Designing a nanobody against Kutzneria Imm1

The target is Imm1, the immunity protein of a predicted polymorphic toxin system from Kutzneria.

Target sequence: MILNAVVDGQWRHARTPAEVSALLDQLVFGADPRRPSDLLLTEAPFDDFSDEQPAQVCRVAANPDAGFGALLWYLNDADSGFSVSYNPNPPLDDPWLASDPDTARYHDRFTAIPLDQTRAALQEFVAGGGTRPSNIQWVAGDFYGRITQVLAPTSSVHAA

Starting nanobody, numbered sequentially along the chain: QVQLVESGGGLVQAGGSLRLSCAASGFTSRIYLMYWYRQAPGKEREWVAAILWSNGDTEYADSVKGRFTISRDNAKNTVYLQMNSLKPEDTAVYYCYVRIFTGYWGQGTQVTVSA

This is the structural model for those sequences.
Amino acid sequence: MILNAVVDGQWRHARTPAEVSALLDQLVFGADPRRPSDLLLTEAPFDDFSDEQPAQVCRVAANPDAGFGALLWYLNDADSGFSVSYNPNPPLDDPWLASDPDTARYHDRFTAIPLDQTRAALQEFVAGGGTRPSNIQWVAGDFYGRITQVLAPTSSVHAA
Amino acid sequence: QVQLVESGGGLVQAGGSLRLSCAASGFTSRIYLMYWYRQAPGKEREWVAAILWSNGDTEYADSVKGRFTISRDNAKNTVYLQMNSLKPEDTAVYYCYVRIFTGYWGQGTQVTVSA
């Protein structure tokens, strides 16, 4: 399996463990929060015209200065079923993580997770062959990073 | 090779309507976004609307929300921008843009809205 990523509109390919580690570090700790990156795994180097189709896609947006990132995960052949990272205790100041490099759209504030957790989730995505990482929380979302899942309150008010 | 051909631009009075089209060819990916952008003289290119091809989910810039509608015709591999209640500030070259994982631009079509 080869790790393929789109970084600032350009394909990058990582084959060896060292190349994978360096690329993931760049995508998280060297990131521009306005330029999210797509990641996918294939047997051969991938581009937009490849015959091989990846099974899953993961998108990362990260703000190293704010210390937060956000993830989107989806099946590449699905028209729904998008998952977004979830933090029930998000940063008070929205880190403004772009959900798409080509629109003025941003991840929901509650998708922002610490950078170290973001990096660890991407490592698990690669190690698991593209499966959704289990080392962070996820909720249902849309392609633009909004949360679409109804989240239950933590407590009820008194019934009369 | 990806080809995007815009049409439907022209001159219209404020309050009027236009419908732009973008015919797409040269790719077969199942999940991609089609966008409309615009660039007014002396301004940076700005995003207007997007549609996720696979399920039809749409997004709009705040400045056009409620006035513009993006839509698609799967059979014709074509995206549309219906522009209603046009204002002079909508005057721009309008570009079709597709993003599979990387992006591809059309040549643009001029829209001019007179006061």
């Amino acid at each position: 399996m080869i790790l393929n990523a789109v970084v600032d509109g350009q394909w990058r390919h990582a084959r060896t463990p060292a190349e994978v580690s360096a690329l993931l570090d760049q995508l998280v700790f060297g990131a521009d929060p306005r330029r999210p990156s797509d990641l996918l795994l294939t047997e051969a180097p991938f581009d937009d015209f490849s015959d091989e189709q990846p099974a899953q896609v993961c998108r990362v947006a990260a703000n190293p200065d704010a210390g937060f990132g956000a993830l989107l995960w989806y099946l590449n052949d699905a028209d729904s079923g998008f998952s977004v990272s979830y933090n029930p205790n998000p940063p008070l100041d929205d880190p403004w993580l772009a959900s798409d490099p080509d629109t003025a759209r941003y991840h929901d504030r509650f998708t922002a997770i610490p950078l170290d957790q973001t990096r660890a989730a991407l490592q698990e995505f690669v190690a698991g062959g593209g499966t959704r990482p289990s080392n962070i929380q996820w909720v249902a979302g849309d392609f633009y990073g909004r949360i679409t899942q109804v989240l239950a309150p933590t407590s009820s008010v008194h019934a009369a | 090779q990806v080809q995007l051909v815009e049409s439907g631009g022209g001159l219209v009075q404020a309050g009027g309507s236009l419908r732009l089209s973008c015919a797409a060819s040269g790719f077969t990916s199942r999940i991609y976004l089609m966008y409309w952008y615009r660039q007014a003289p002396g301004k940076e290119r700005e995003w207007v609307a997007a549609i996720l091809w696979s399920n039809g989910d749409t997004e709009y810039a705040d400045s056009v929300k409620g006035r513009f509608t993006i839509s698609r015709d799967n059979a014709k591999n074509t995206v549309y921008l219906q522009m209603n209640s046009l204002k002079p500030e909508d005057t721009a070259v309008y570009y079709c843009y597709v993003r599979i994982f990387t992006g591809y631009w059309g040549q643009g079509t001029q829209v001019t809205v007179s006061a």

All structures and effects on binding here are computed predictions, plausible but not measured.

Round 1 makes the CDR3 mutation Y97K, and with it in place, predicted binding rises. The tyrosine hydrogen-bonds to target D102, whereas lysine forms a salt bridge with it, and binder Y35 gains a hydrogen bond to the same aspartate. A positive charge seems to suit this acidic loop. Y97K joins the best design so far, from which each round starts.

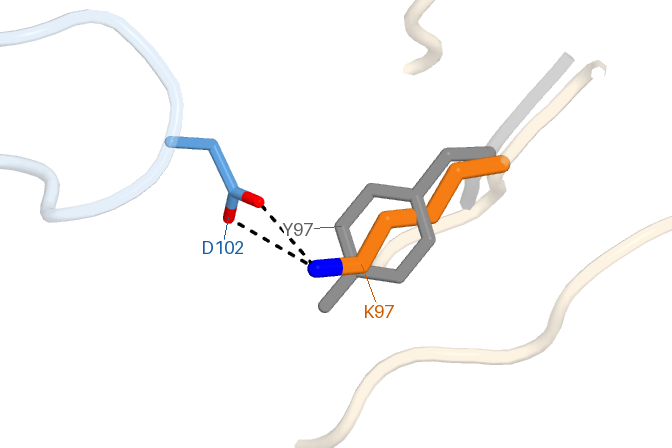
Y97K beside target D102, with the old side chain gray, the new one orange and the target's residues blue. Dashes in these pictures mark polar contacts in a single prediction; only those that persist from model to model count as bonds in the text.

For the K97P variant in round 2, binding to the target probably deteriorates sharply. Proline makes no lasting contact, so target D102 loses the salt bridge, along with its hydrogen bond to binder Y35. Proline may also strain the backbone. The lysine stays.

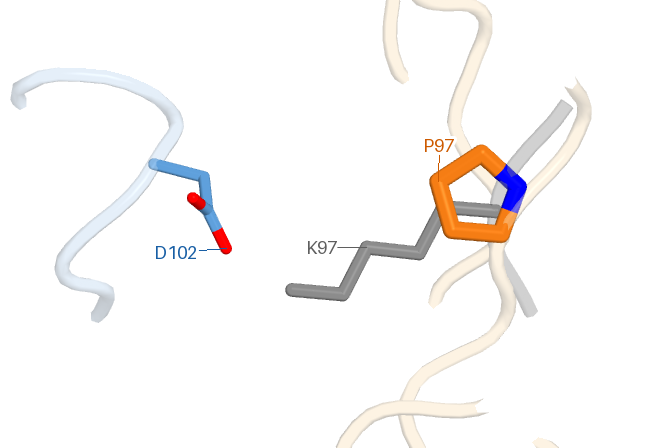
K97P beside target D102.

Round 3 combines K97S with T102W, also in CDR3, and the pair is predicted to strongly disfavor complex formation. Serine loses the salt bridge to target D102. Tryptophan reaches target F46 but gives up the threonine's hydrogen bonds to target D48, and the nanobody shifts position. Either mutation could be responsible, and neither is kept.

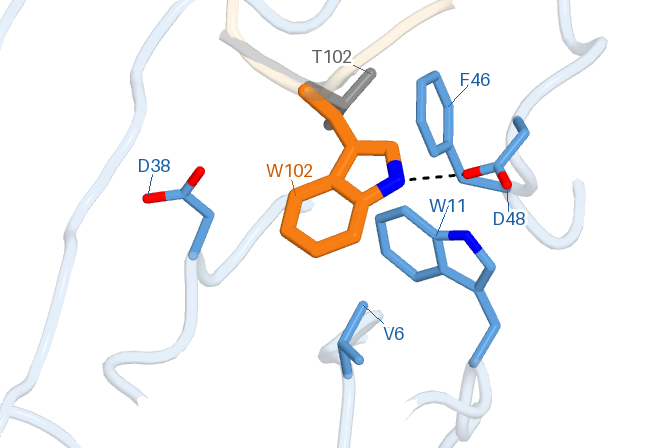
T102W with target V6, W11, D38, F46 and D48, the old binder overlaid on the new pose.

For the T102H variant in round 4, the modelled interface binds worse. Histidine still lies against target V6 and W11, and adds hydrogen bonds to target W11 and the G9 backbone. However, the side-chain hydrogen bond to target D48 disappears, as does a salt bridge from binder R99 to target D38. These losses may outweigh the gains, and the mutation is dropped.

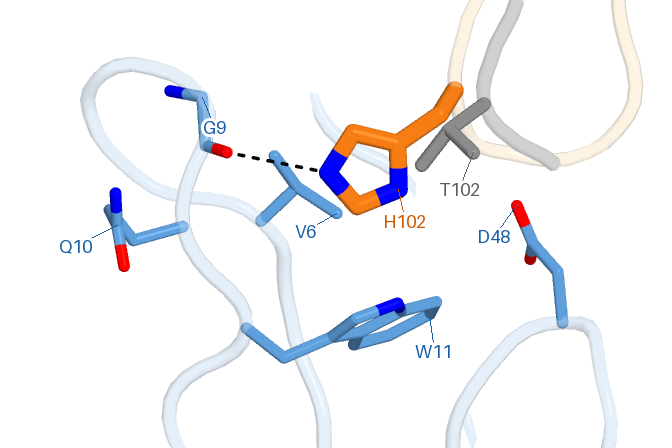
T102H with target V6, G9, W11 and D48.

Here is what Y35W, in CDR1, does in round 5: it greatly lowers predicted affinity. The tyrosine hydrogen-bonds to target D100 and D102 and rests against target T103, while tryptophan only grazes D100. The larger ring lacks the hydroxyl and probably fits this loop poorly, so tyrosine remains.

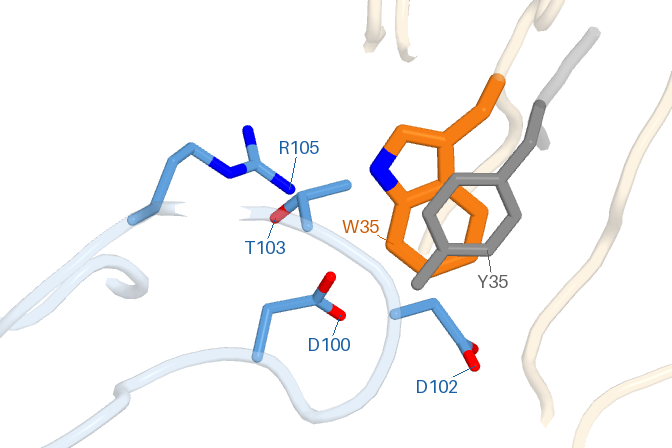
Y35W with target D100, D102 and T103.

In round 6, the computed effect of E59I on binding is neutral. This CDR2 position loses its salt bridges to target R105 and R146 but stays against target R105 and Y144. Those charge pairs may be worth little, as often happens when water competes for them. The glutamate is retained.

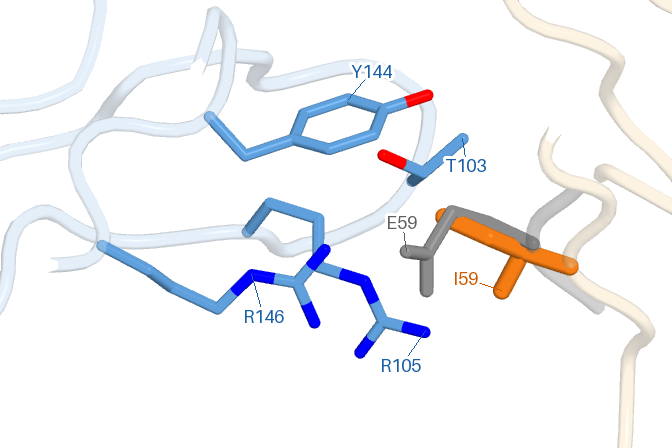
E59I with target R105, Y144 and R146.

With I100Y and Y104L in place in round 7, predicted binding stays level. The new CDR3 tyrosine trades contact with target D48 for target F46 and hydrogen bonds to target Q53 and N76. The leucine loses the old tyrosine's hold on target D48 and F49. A gain may offset a loss, or both may be minor. Neither is carried forward.

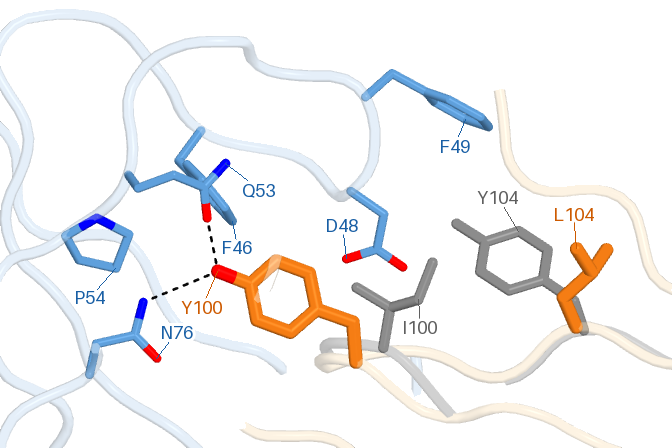
I100Y and Y104L with target F46, D48, F49, Q53 and N76.

For the F101S variant in round 8, binding is expected to deteriorate. This CDR3 phenylalanine nestles among target W11, D38, L40, F46 and V57, a largely hydrophobic group. Serine keeps only W11 of these, and its new hydrogen bond to target D48 apparently cannot replace the lost packing. The mutation is discarded.

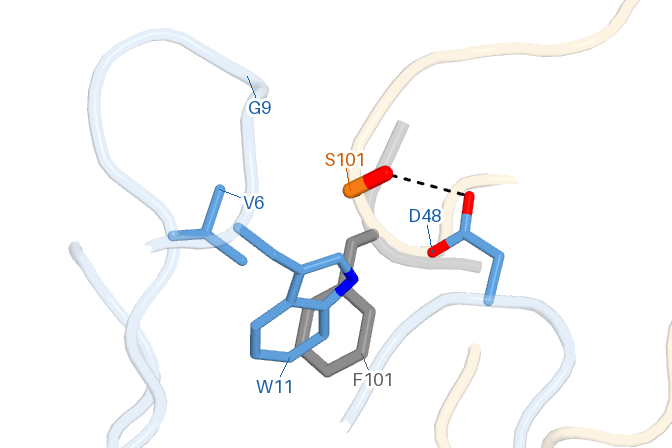
F101S with target V6, G9, W11 and D48, the old binder overlaid on the new pose.

Relative to the best design so far, F101K in round 9 is predicted to heavily disfavor complex formation. Lysine touches target W11 and L40 and hydrogen-bonds to target N76, but loses the ring's other packing partners. Placing a charge in nonpolar surroundings probably adds a cost that serine avoids. Phenylalanine stays.

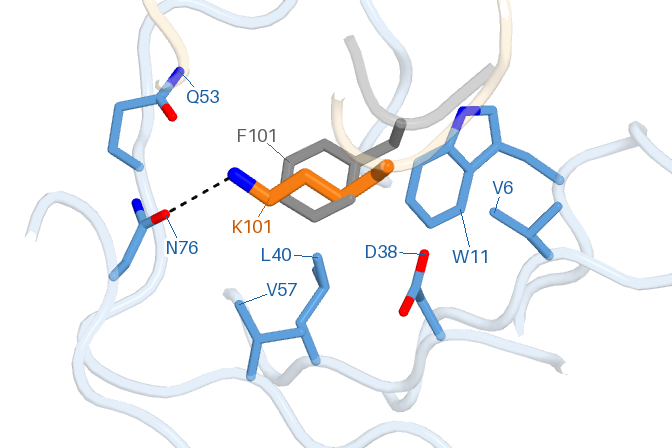
F101K with target W11, D38, L40, V57 and N76.

For the round 10 variant, with Y32W and L33I in CDR1, the modelled interface binds no differently. Tryptophan keeps contact with target Y74 and exchanges a hydrogen bond to target N76 for packing against target N76 and F82. Isoleucine meets target F143, as leucine does, and also Y144. Both swaps preserve side-chain character, which may be why the pair is tolerated. Neither is adopted.

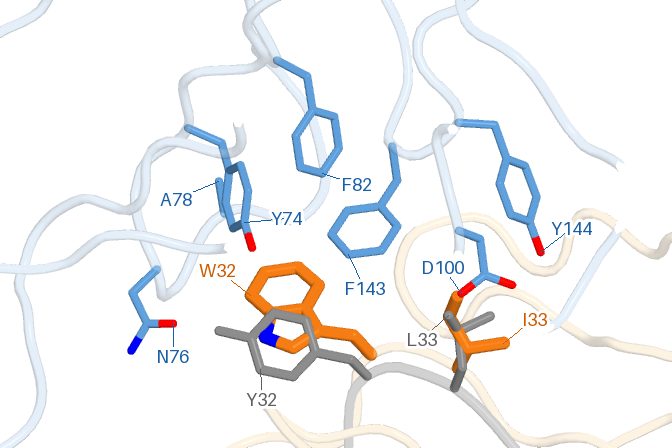
Y32W and L33I with target Y74, N76, F82, F143 and Y144.

Round 11 brings S29L, in CDR1, and it raises predicted affinity. The serine's hydrogen bond to target Q53 goes, and leucine only brushes target Q53 and N76, so its own contacts do not explain the result. The loop may settle differently: binder T28 now hydrogen-bonds to Q53, and binder I31 reaches target F82 and F143, although binder R30 loses a salt bridge to target D79. S29L is carried forward.

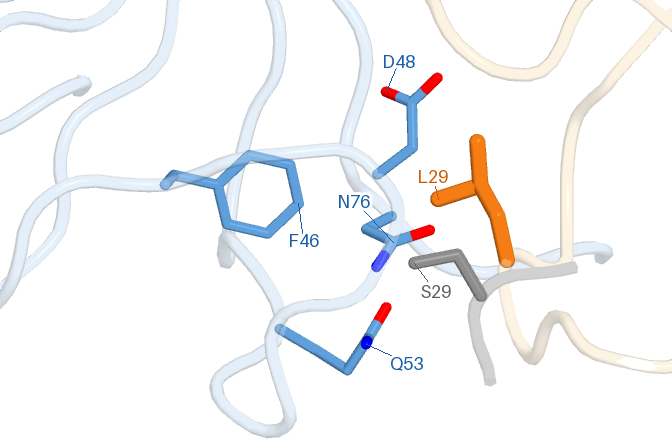
S29L with target F46, D48, Q53 and N76.

In round 12, the computed effect of L33K on binding is strongly negative. Lysine keeps the leucine's contacts with target F143 and Y144 and adds a salt bridge to target D100. Yet binder Y35 loses its hold on D100, and binder Y37 loses a hydrogen bond to target D102. The new charge pair seems to disrupt a more valuable network, so leucine remains.

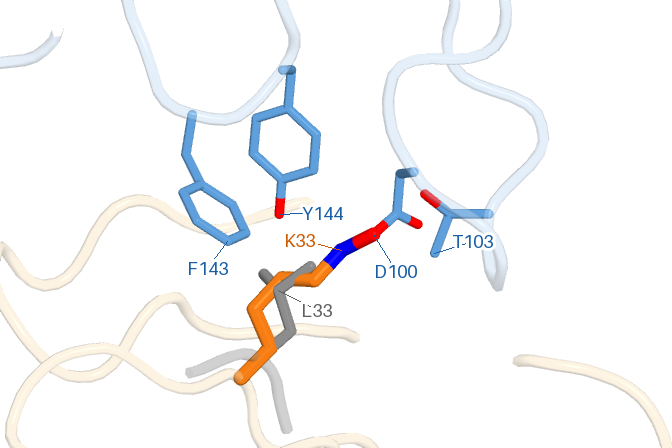
L33K with target D100, T103, F143 and Y144.

Round 13 repeats T102H, now alongside S29L, and predicted binding stays level. This time histidine preserves both side-chain and backbone hydrogen bonds to target D48, and it restores a contact with target W11 that the threonine lost in round 11. That may explain the difference from round 4: a mutation's effect can depend on the surrounding sequence. It is not kept.

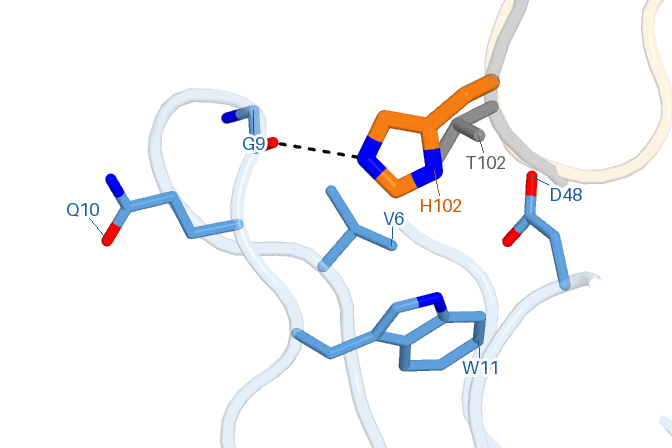
T102H with target V6, G9, Q10, W11 and D48.

For the I31T variant in round 14, binding is expected to weaken. The CDR1 isoleucine spans target Y74, N76, F82 and F143, whereas the smaller, more polar threonine reaches only Y74. Binder T28 also loses its hydrogen bond to target Q53. This aromatic surface appears to prefer a nonpolar partner, and isoleucine stays.

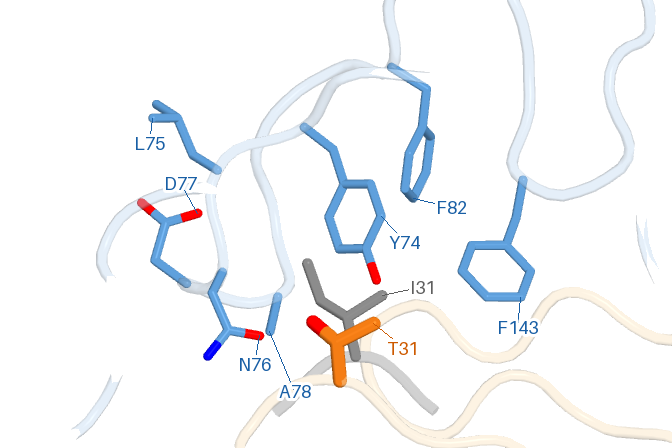
I31T with target Y74, N76, F82 and F143.

Round 15 pairs S54L in CDR2 with T102L, and together they are predicted to favor complex formation. Where the serine touches only target A78, leucine also covers target Y74, N76, D77 and F82, while binder I31 withdraws from target F82 and F143. Binder L102 lies against target V6, G9, W11 and D48, keeping the backbone hydrogen bond to D48 but not the side-chain one. Binder T28 also gains hydrogen bonds to target S50 and D51. Broader nonpolar packing plausibly helps, though neither mutation can be credited alone. Both are carried forward.

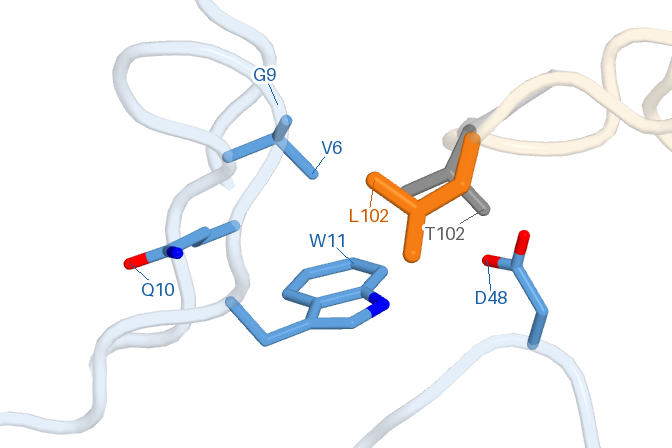
T102L with target V6, G9, W11 and D48.

For the Y104H variant in round 16, the modelled interface binds about as well as before. Histidine retains the hydrogen bond to target D48 but leaves target F49, suggesting that this ring contact contributes little. Tyrosine stays.

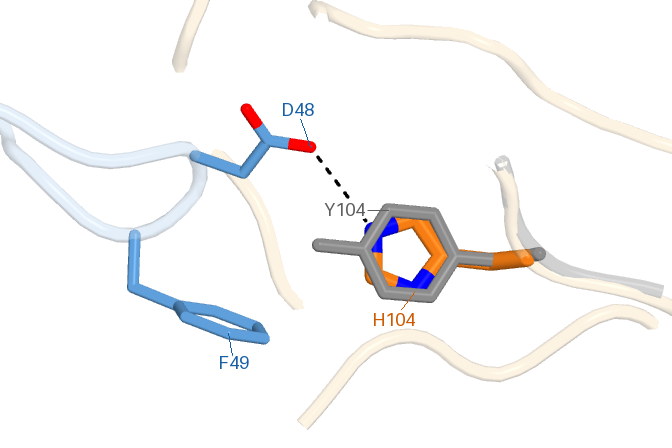
Y104H with target D48 and F49.

Here is what R30L does in round 17: it leaves predicted affinity essentially unchanged. Both residues rest against target Q53 and hydrogen-bond to it through their backbone, an interaction that does not require arginine's charge. The mutation is set aside.

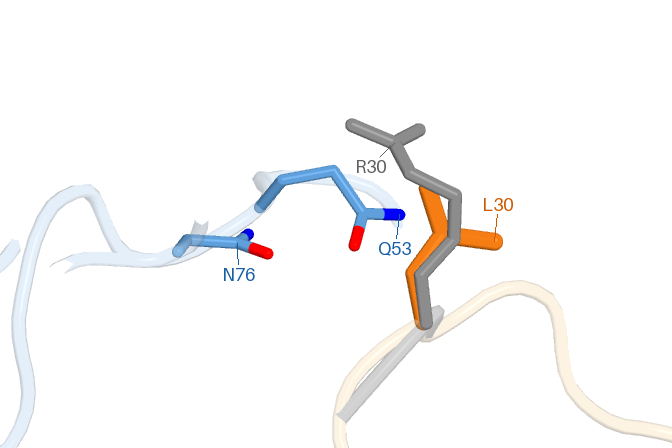
R30L with target Q53 and N76.

In round 18, the computed effect of N55F on binding is neutral. The CDR2 asparagine touches target A78, and phenylalanine adds target Y74 and F82, but binder L54 loses Y74. The neighbors may be competing for the same surface. Asparagine is retained.

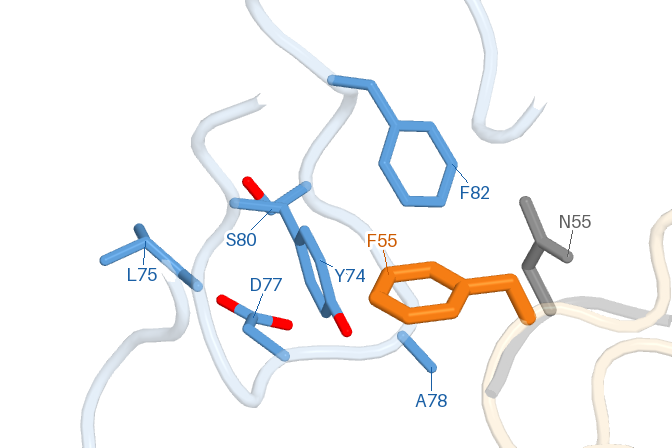
N55F with target Y74, A78 and F82.

The best design overall comes from round 15. It carries S29L, S54L, Y97K and T102L, and is predicted to bind far better than the starting nanobody, with a confidently modelled interface.

Final sequence: QVQLVESGGGLVQAGGSLRLSCAASGFTLRIYLMYWYRQAPGKEREWVAAILWLNGDTEYADSVKGRFTISRDNAKNTVYLQMNSLKPEDTAVYYCKVRIFLGYWGQGTQVTVSA

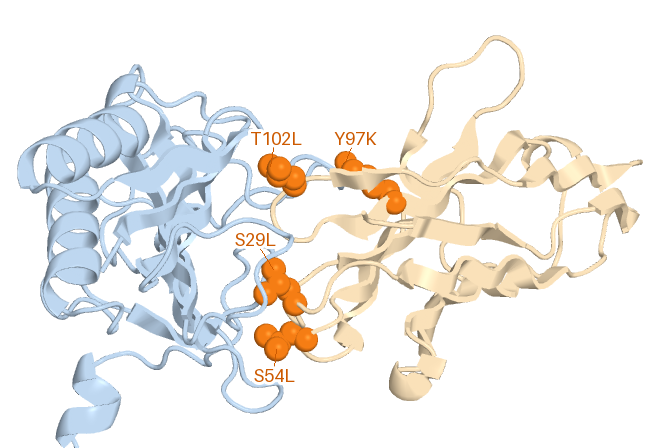
The whole final complex, with the target pale blue, the binder pale orange and the side chains that differ from the start as orange spheres.

At the target's acidic D100 and D102 loop, the predictions favor lysine at binder position 97 and a hydrogen-bonding tyrosine at 35, supported by binder Y37. The hydrophobic patch around target W11 is best served by phenylalanine at binder 101, and the aromatic surface of target Y74, F82 and F143 by nonpolar residues at binder 31 and 33. Leucine is favored at binder 29, perhaps indirectly, and at 54 and 102 as a pair. Binder positions 30, 55, 59 and 104 tolerate the changes tried.

The predictions argue against removing the lysine at binder 97, enlarging 35 to tryptophan, or putting small polar residues at 31 or 101. They also disfavor lysine at binder 33 and 101: even against a site this acidic, added positive charge appears useful only where it meets a carboxylate and spares the packing and hydrogen bonds already there.